# Side-chain replacements in a minibinder against Csm2

A proline set within a helix, with a tyrosine about a turn away on either side, marks the site studied here. The target was the CRISPR system Cms protein Csm2 from Euryarchaeota, and the binder was a 69-residue helical miniprotein. All structures and effects came from computational prediction, and none was confirmed by experiment.

Target sequence: MMYKQDGRRGEARQEGGGQENSAIEDIKEEITQMSNLSELDIEDIAKEGGYADRIGEAFKNRKDKDKIKTTQLRKFFDETKTIERKLKRGDKGWNDIKTDFYLLRPKLAYSNARGLIPKDFFLLLSECMKRVDTGKNNDKQKEENYKRFVTFLEAIVAYFKYYNPKSN

Starting binder: SLVRAARRRLSERDFRRVARALLVERMRELGYSEEEIAAYAALFSDPDDSGSSQEALDIAEAFLDYLLQ

Predicted starting complex, target first:
Amino acid sequence: MMYKQDGRRGEARQEGGGQENSAIEDIKEEITQMSNLSELDIEDIAKEGGYADRIGEAFKNRKDKDKIKTTQLRKFFDETKTIERKLKRGDKGWNDIKTDFYLLRPKLAYSNARGLIPKDFFLLLSECMKRVDTGKNNDKQKEENYKRFVTFLEAIVAYFKYYNPKSN
Amino acid sequence: SLVRAARRRLSERDFRRVARALLVERMRELGYSEEEIAAYAALFSDPDDSGSSQEALDIAEAFLDYLLQ
Repeated sequence: MMYKQDGRRGEARQEGGGQENSAIEDIKEEITQMSNLSELDIEDIAKEGGYADRIGEAFKNRKDKDKIKTTQLRKFFDETKTIERKLKRGDKGWNDIKTDFYLLRPKLAYSNARGLIPKDFFLLLSECMKRVDTGKNNDKQKEENYKRFVTFLEAIVAYFKYYNPKSN
Repeated sequence: SLVRAARRRLSERDFRRVARALLVERMRELGYSEEEIAAYAALFSDPDDSGSSQEALDIAEAFLDYLLQ
């Protein structure tokens, strides 16, 4: 009769019998199963109890070294939006933005090295980005994957602000 | 880290050359495309004396540290 809620709870020790993973680790492992980031369904990203909700909640009550600063999260998101806007002008494609996209990962590594974003979030985003520029001669698929990455990050920012209103 | 220690011990020119070579080699081992490798290697190839070149080197160092873990 236990209502195993989707949210965080003490008996979330339901996996705690050995090594307990955060929601961020669990979601990262789900993403590793995908070939293209567009497989990450928009509904599953945005819904209550979905990926972004679980990630935003996972940042609550973290110790200092595991926190993310709101300004860093917003700065990174703004950069991803700037890149996305180039695609929406209609005459630009993947080849026009791919270098900007490639440089996002080193910038995240630098932010992590400076203690501005936690390692688990960096690794999650890195796995997402690996599924953006996947494979072959399908630039439209890569653009779709990139737009999904931006959508995912936008939802994470929204839920992060919901769970961490004081860090504004 | 070993990369940061190397940066302190080597001249900037020598560090850029050695680190770039190591980054390219490691990225090829990990299966990155030559296009992505070229973009990252450019962070070490500073054509000029700009202040932004130092930030690019800081970024590149952090990424190389990550790749070597």

In the starting model, the binder's third and fourth helices met around target Pro106. The third covered target Tyr102 and formed salt bridges with Lys98 and Arg105, while the fourth lay against Tyr110 and Phe122. Each step modified the best design so far and was compared with it.

## Step 1: A62L

The binder was changed by A62L, and predicted binding was impaired. Ala62, in its fourth helix, had rested against target Tyr110. With leucine the complex could not be modelled reliably, which suggested too little room for a branched side chain. The starting design was kept.

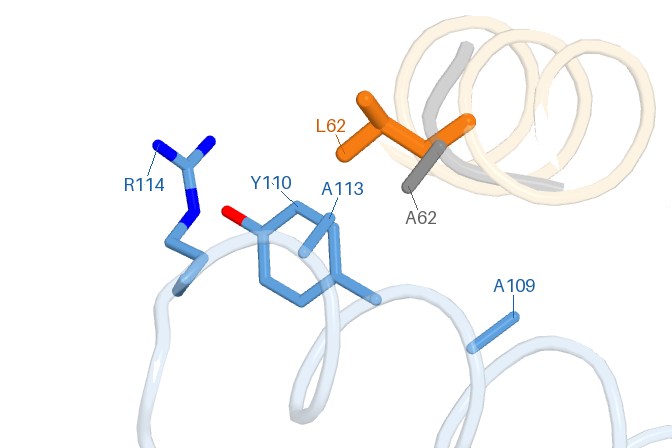
A62L near target Ala109, Tyr110 and Ala113, with the old side chain in gray, the new one in orange and target residues in blue. Throughout, dashed lines are the polar contacts of just the one model drawn; a bond that most other predictions lack is treated as absent in the text.

## Step 2: D58S and Y66A

Introduced together, D58S and Y66A compromised the computed affinity. Both fourth-helix positions kept their target partners, Tyr110 and Phe122 respectively. The backbone of binder Leu30 gained a hydrogen bond to target Lys130, but binder Tyr40 and Ile59 lost touch with target Leu103 and Lys107. The smaller side chains may have buried less surface, although their effects could not be separated. Neither was retained.

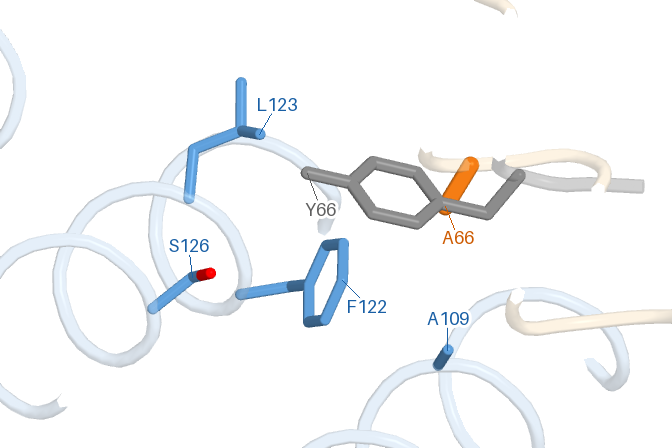
Y66A beside target Phe122, Leu123 and Ser126.

## Step 3: A62F

Predicted affinity after A62F stood below that of the starting design. Like leucine, phenylalanine gave no dependable binding arrangement, so the alanine's contact with target Tyr110 had no clear successor. Both results pointed to a tight space, and alanine stayed.

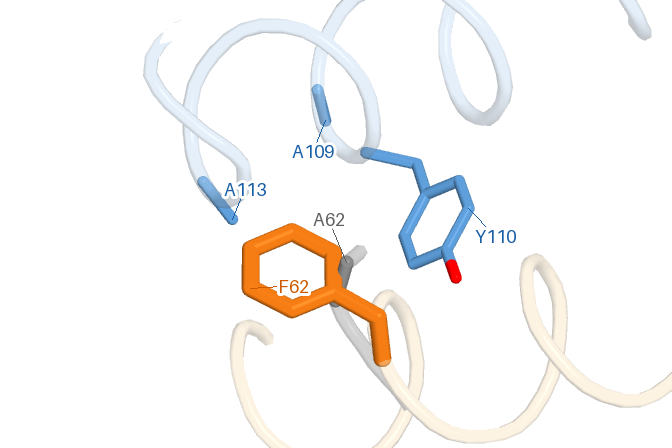
A62F near target Ala109, Tyr110 and Ala113.

## Step 4: Q69S

The model estimated that Q69S left binding essentially unchanged. The binder's terminal glutamine had formed a hydrogen bond with target Lys119, whereas the shorter serine made no persistent contact. A bond at a mobile chain end probably contributed little. The starting design remained in place.

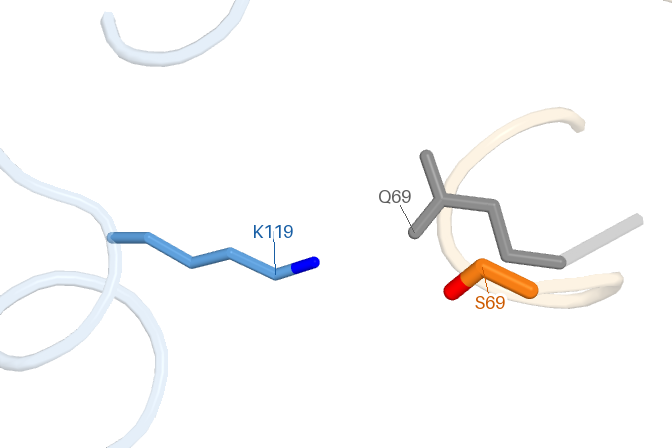
Q69S and target Lys119.

## Step 5: E35D and I59Y

For E35D with I59Y, the predicted binding outlook was strongly positive. In the binder's third helix, Asp35 preserved the glutamate's salt bridge to target Lys98 and its contact with Tyr102. In the fourth, Tyr59 lay against target Pro106, Lys107 and Tyr110, as isoleucine had.

Elsewhere, binder Ser33 gained a hydrogen bond to target Asp133, and binder Ala62 reached target Ala109. Binder Tyr40 replaced Tyr32 as a hydrogen-bond partner of target Arg105 and lost contact with Leu103. An aromatic ring may have covered the proline and tyrosine more fully, and a shorter acid may have tightened the fit, but neither replacement was tested alone. Both were carried forward.

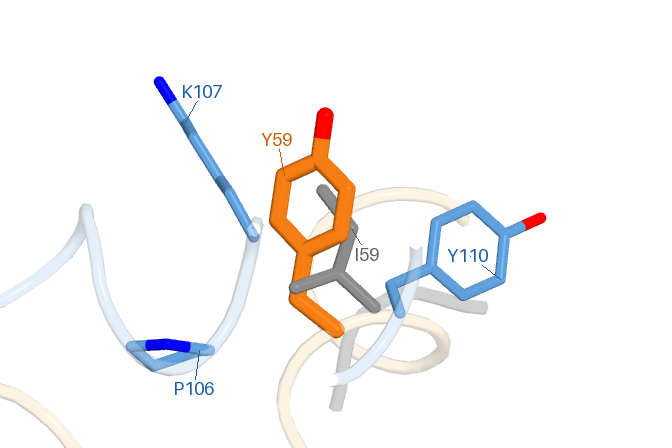
I59Y against target Pro106, Lys107 and Tyr110.

## Step 6: D35Y

The replacement D35Y was followed by a severe impairment of predicted binding. The aspartate's salt bridge to target Lys98 and contact with Tyr102 disappeared, and the tyrosine only grazed target Asp133 and Lys142. Binder Ser33 lost its bond to Asp133, while binder Tyr32 regained its bond to Arg105. Since both acids had paired with Lys98, the loss of charge was a likely cause, perhaps compounded by bulk. Asp35 was kept.

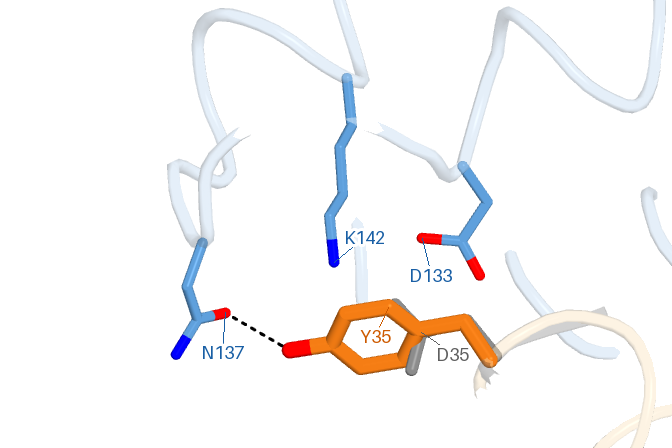
D35Y near target Asp133, Asn137 and Lys142, with the old binder superimposed on the new pose.

## Step 7: S33N and F63W

With S33N and F63W introduced, the modelled affinity was reduced. Asn33, in a binder loop, maintained the hydrogen bond to target Asp133. Trp63, in the fourth helix, kept the phenylalanine's contacts with target Arg105 and Pro106 but not with Ala109. Binder Tyr40 lost its bond to Arg105 and regained Leu103, and binder Asp35 added packing against Lys98. The larger ring may have disturbed the fit, but the asparagine could also have contributed. The pair was dropped.

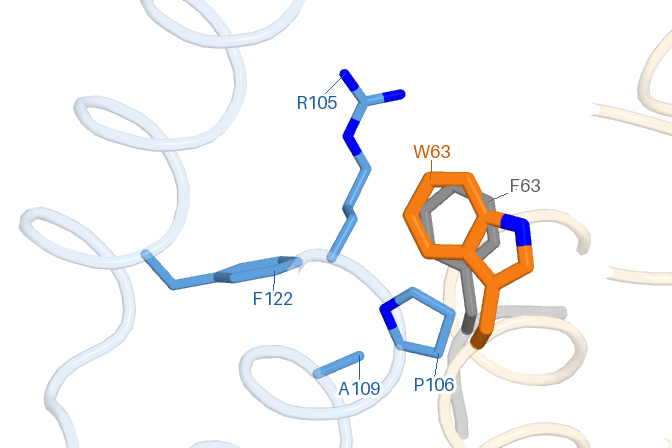
F63W among target Arg105, Pro106, Ala109 and Phe122.

## Step 8: S33P

Computed affinity after S33P stood about level with that of the best design so far. Proline exchanged the serine's hydrogen bond to target Asp133 for packing against Asp133 and Gly135, and binder Gln69 bonded to target Lys119. The loop's hydrogen bond therefore appeared dispensable. Serine remained.

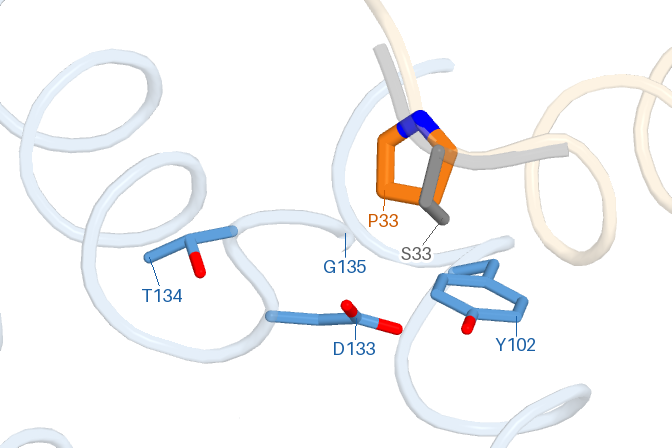
S33P near target Tyr102, Asp133 and Gly135.

## Step 9: Y40N

The model estimated that Y40N boosted binding. In the binder's third helix, asparagine kept the tyrosine's hydrogen bond to the backbone of target Tyr102 and its contact with Pro106. It gave up packing against Tyr102 and the bond to Arg105, while binder Gln69 gained a bond to target Lys119. These contacts did not readily explain the gain, although a smaller side chain may have eased crowding. Y40N was carried forward.

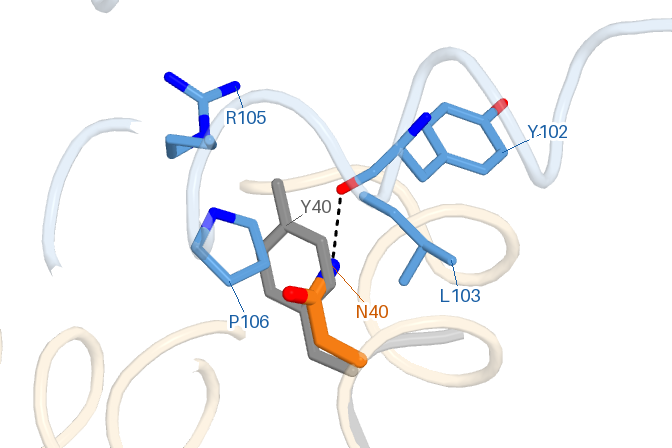
Y40N beside target Tyr102, Arg105 and Pro106.

## Step 10: Y32W and D58N

The computed binding outlook for Y32W with D58N was strongly negative. In the binder loop, Trp32 lay against target Arg105, as tyrosine had, and also reached Lys130. Asn58 kept the aspartate's contact with target Tyr110. No lost contact accounted for the decline, which could have reflected the bulkier ring, the removed charge or both. Neither replacement was kept.

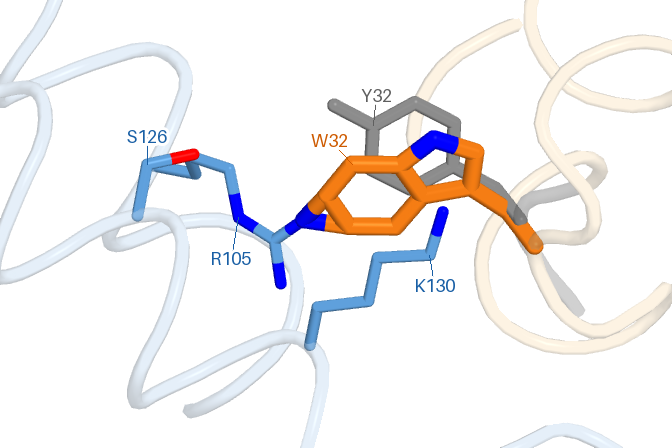
Y32W near target Arg105, Ser126 and Lys130.

## Step 11: Y32N

When the binder was changed by Y32N alone, predicted binding was greatly impaired. Tyr32 had rested against target Arg105, and with asparagine the binder could not be placed with confidence. Aromatic rings pair well with arginine's flat, charged end, so this contact may have anchored the loop, although tryptophan had shown that a ring did not guarantee a favorable prediction. Tyrosine stayed.

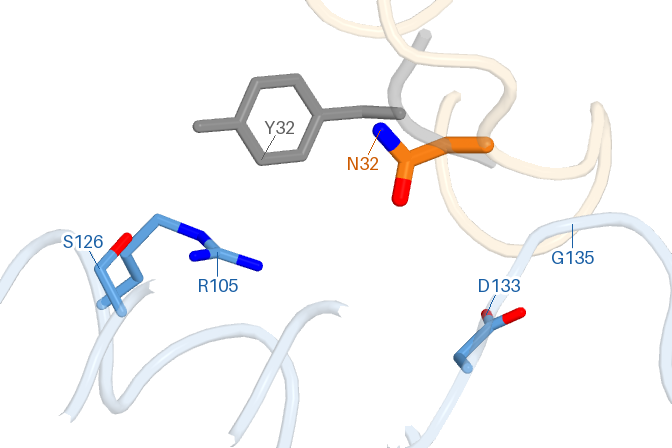
Y32N near target Arg105, Ser126 and Asp133, with the variant superimposed on the earlier design's pose.

## Step 12: Q69S

Introduced into the updated binder, Q69S gave a predicted affinity that was roughly conserved. The terminal hydrogen bond to target Lys119 again vanished with no lasting substitute, supporting a minor role for it. Glutamine was left in place.

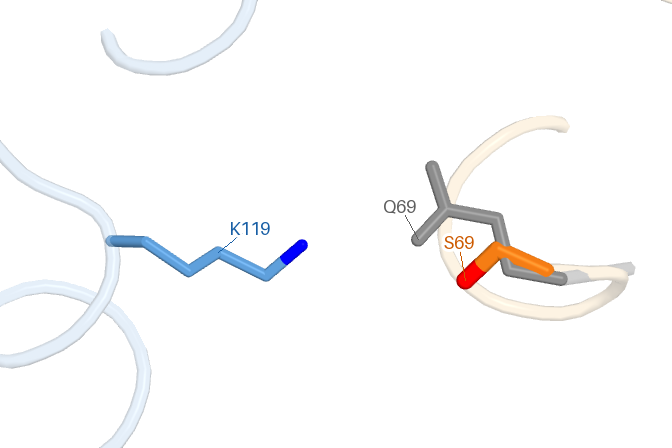
Q69S with target Lys119.

## Step 13: A19G

Modelled affinity after A19G stood above that of the best design so far. Neither alanine nor glycine at this position in the binder's second helix made steady contact with the target. The only contact change was the loss of binder Asn40's bond to the backbone of target Tyr102, which did not explain the gain. Glycine usually destabilizes helices, but here it may have let the binder adjust its shape. A19G was carried forward.

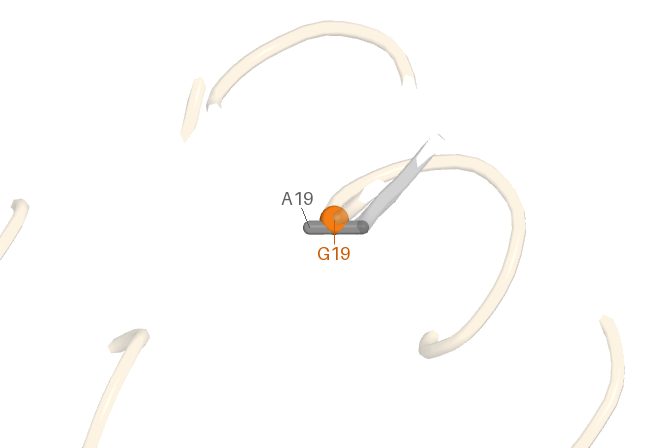
A19G, with no target residue close enough to be drawn.

## Step 14: D58E

The model estimated that D58E diminished binding. Glutamate preserved the aspartate's charge and its contact with target Tyr110, and added a hydrogen bond to that residue. The new bond may not have repaid the cost of ordering a longer side chain. Aspartate was retained.

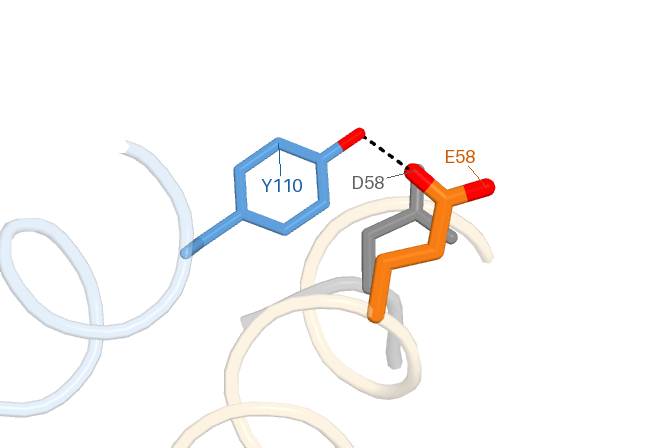
D58E beside target Tyr110.

## Step 15: D58E and F63Y

For D58E combined with F63Y, the predicted binding outlook was about neutral. Glu58 again touched and hydrogen-bonded to target Tyr110, while Tyr63 reproduced the phenylalanine's contacts with target Arg105, Pro106 and Ala109. Comparison with D58E alone suggested that F63Y offset the penalty, though no new contact showed how. The pair was not adopted.

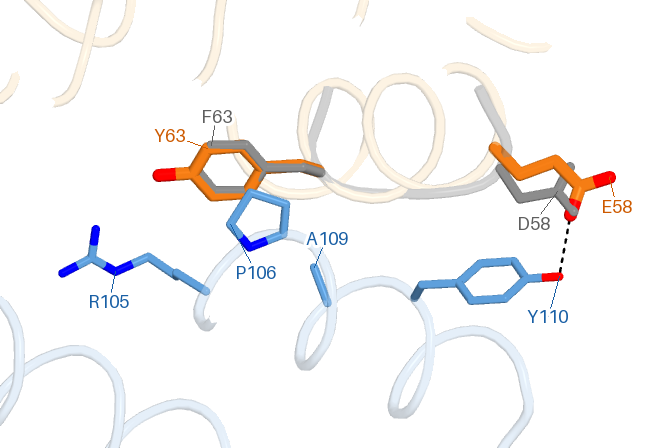
F63Y and D58E near target Arg105, Pro106, Ala109 and Tyr110.

## Step 16: E36V and Y59D

The replacements E36V and Y59D were followed by a large fall in predicted binding. In the third helix, Val36 still touched target Tyr102 but lost the glutamate's salt bridge to Arg105, along with its like-charge approach to Asp133. Asp59 stayed against target Pro106 and Lys107 but no longer reached Tyr110. Either the missing salt bridge or a charge placed against the proline could have been responsible. Both replacements were rejected.

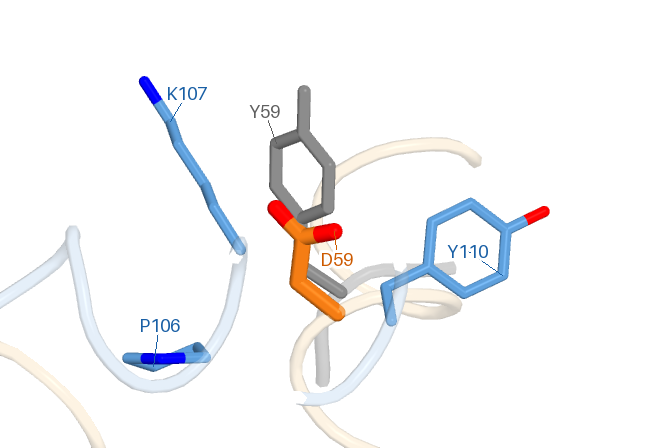
Y59D near target Pro106, Lys107 and Tyr110.

## Final design

The best design overall carried A19G, E35D, Y40N and I59Y. Its interface was modelled with confidence, and its predicted binding was far better than that of the starting design.

Final binder: SLVRAARRRLSERDFRRVGRALLVERMRELGYSEDEIAANAALFSDPDDSGSSQEALDYAEAFLDYLLQ

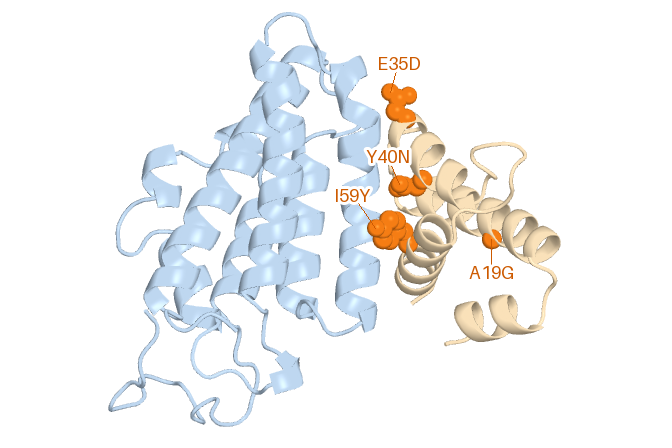
The final complex, with the target in pale blue, the binder in pale orange and the side chains that differ from the start as orange spheres.

## What the predictions favored against Csm2

The predictions favored aromatic cover around target Pro106: tyrosine at binder position 59, adopted jointly with E35D, and phenylalanine or possibly tyrosine at 63. Binder Ala39 and Leu43 supplied nonpolar contacts with target Tyr102 and Leu103 respectively, and binder Tyr66 covered Phe122 and Leu123, though none was varied alone. Position 62 called for a small residue against target Ala109 and Tyr110, and position 40 for asparagine over tyrosine.

On the target's basic side, the favored arrangement placed binder Asp35 opposite Lys98, and binder Tyr32 and Glu36 against Arg105. The evidence for Glu36 came only from a paired replacement. Aspartate was preferred at binder position 58, positions 33 and 69 tolerated the loss of their hydrogen bonds, and glycine at 19 appeared to help indirectly.

The predictions argued against bulk at binder position 62, trading the acid at 35 for a ring, and removing the ring at 32. Tryptophan at 32 or 63 and aspartate at 59 were also suspect, though each was seen only in combination. An added hydrogen bond did not by itself ensure better predicted binding.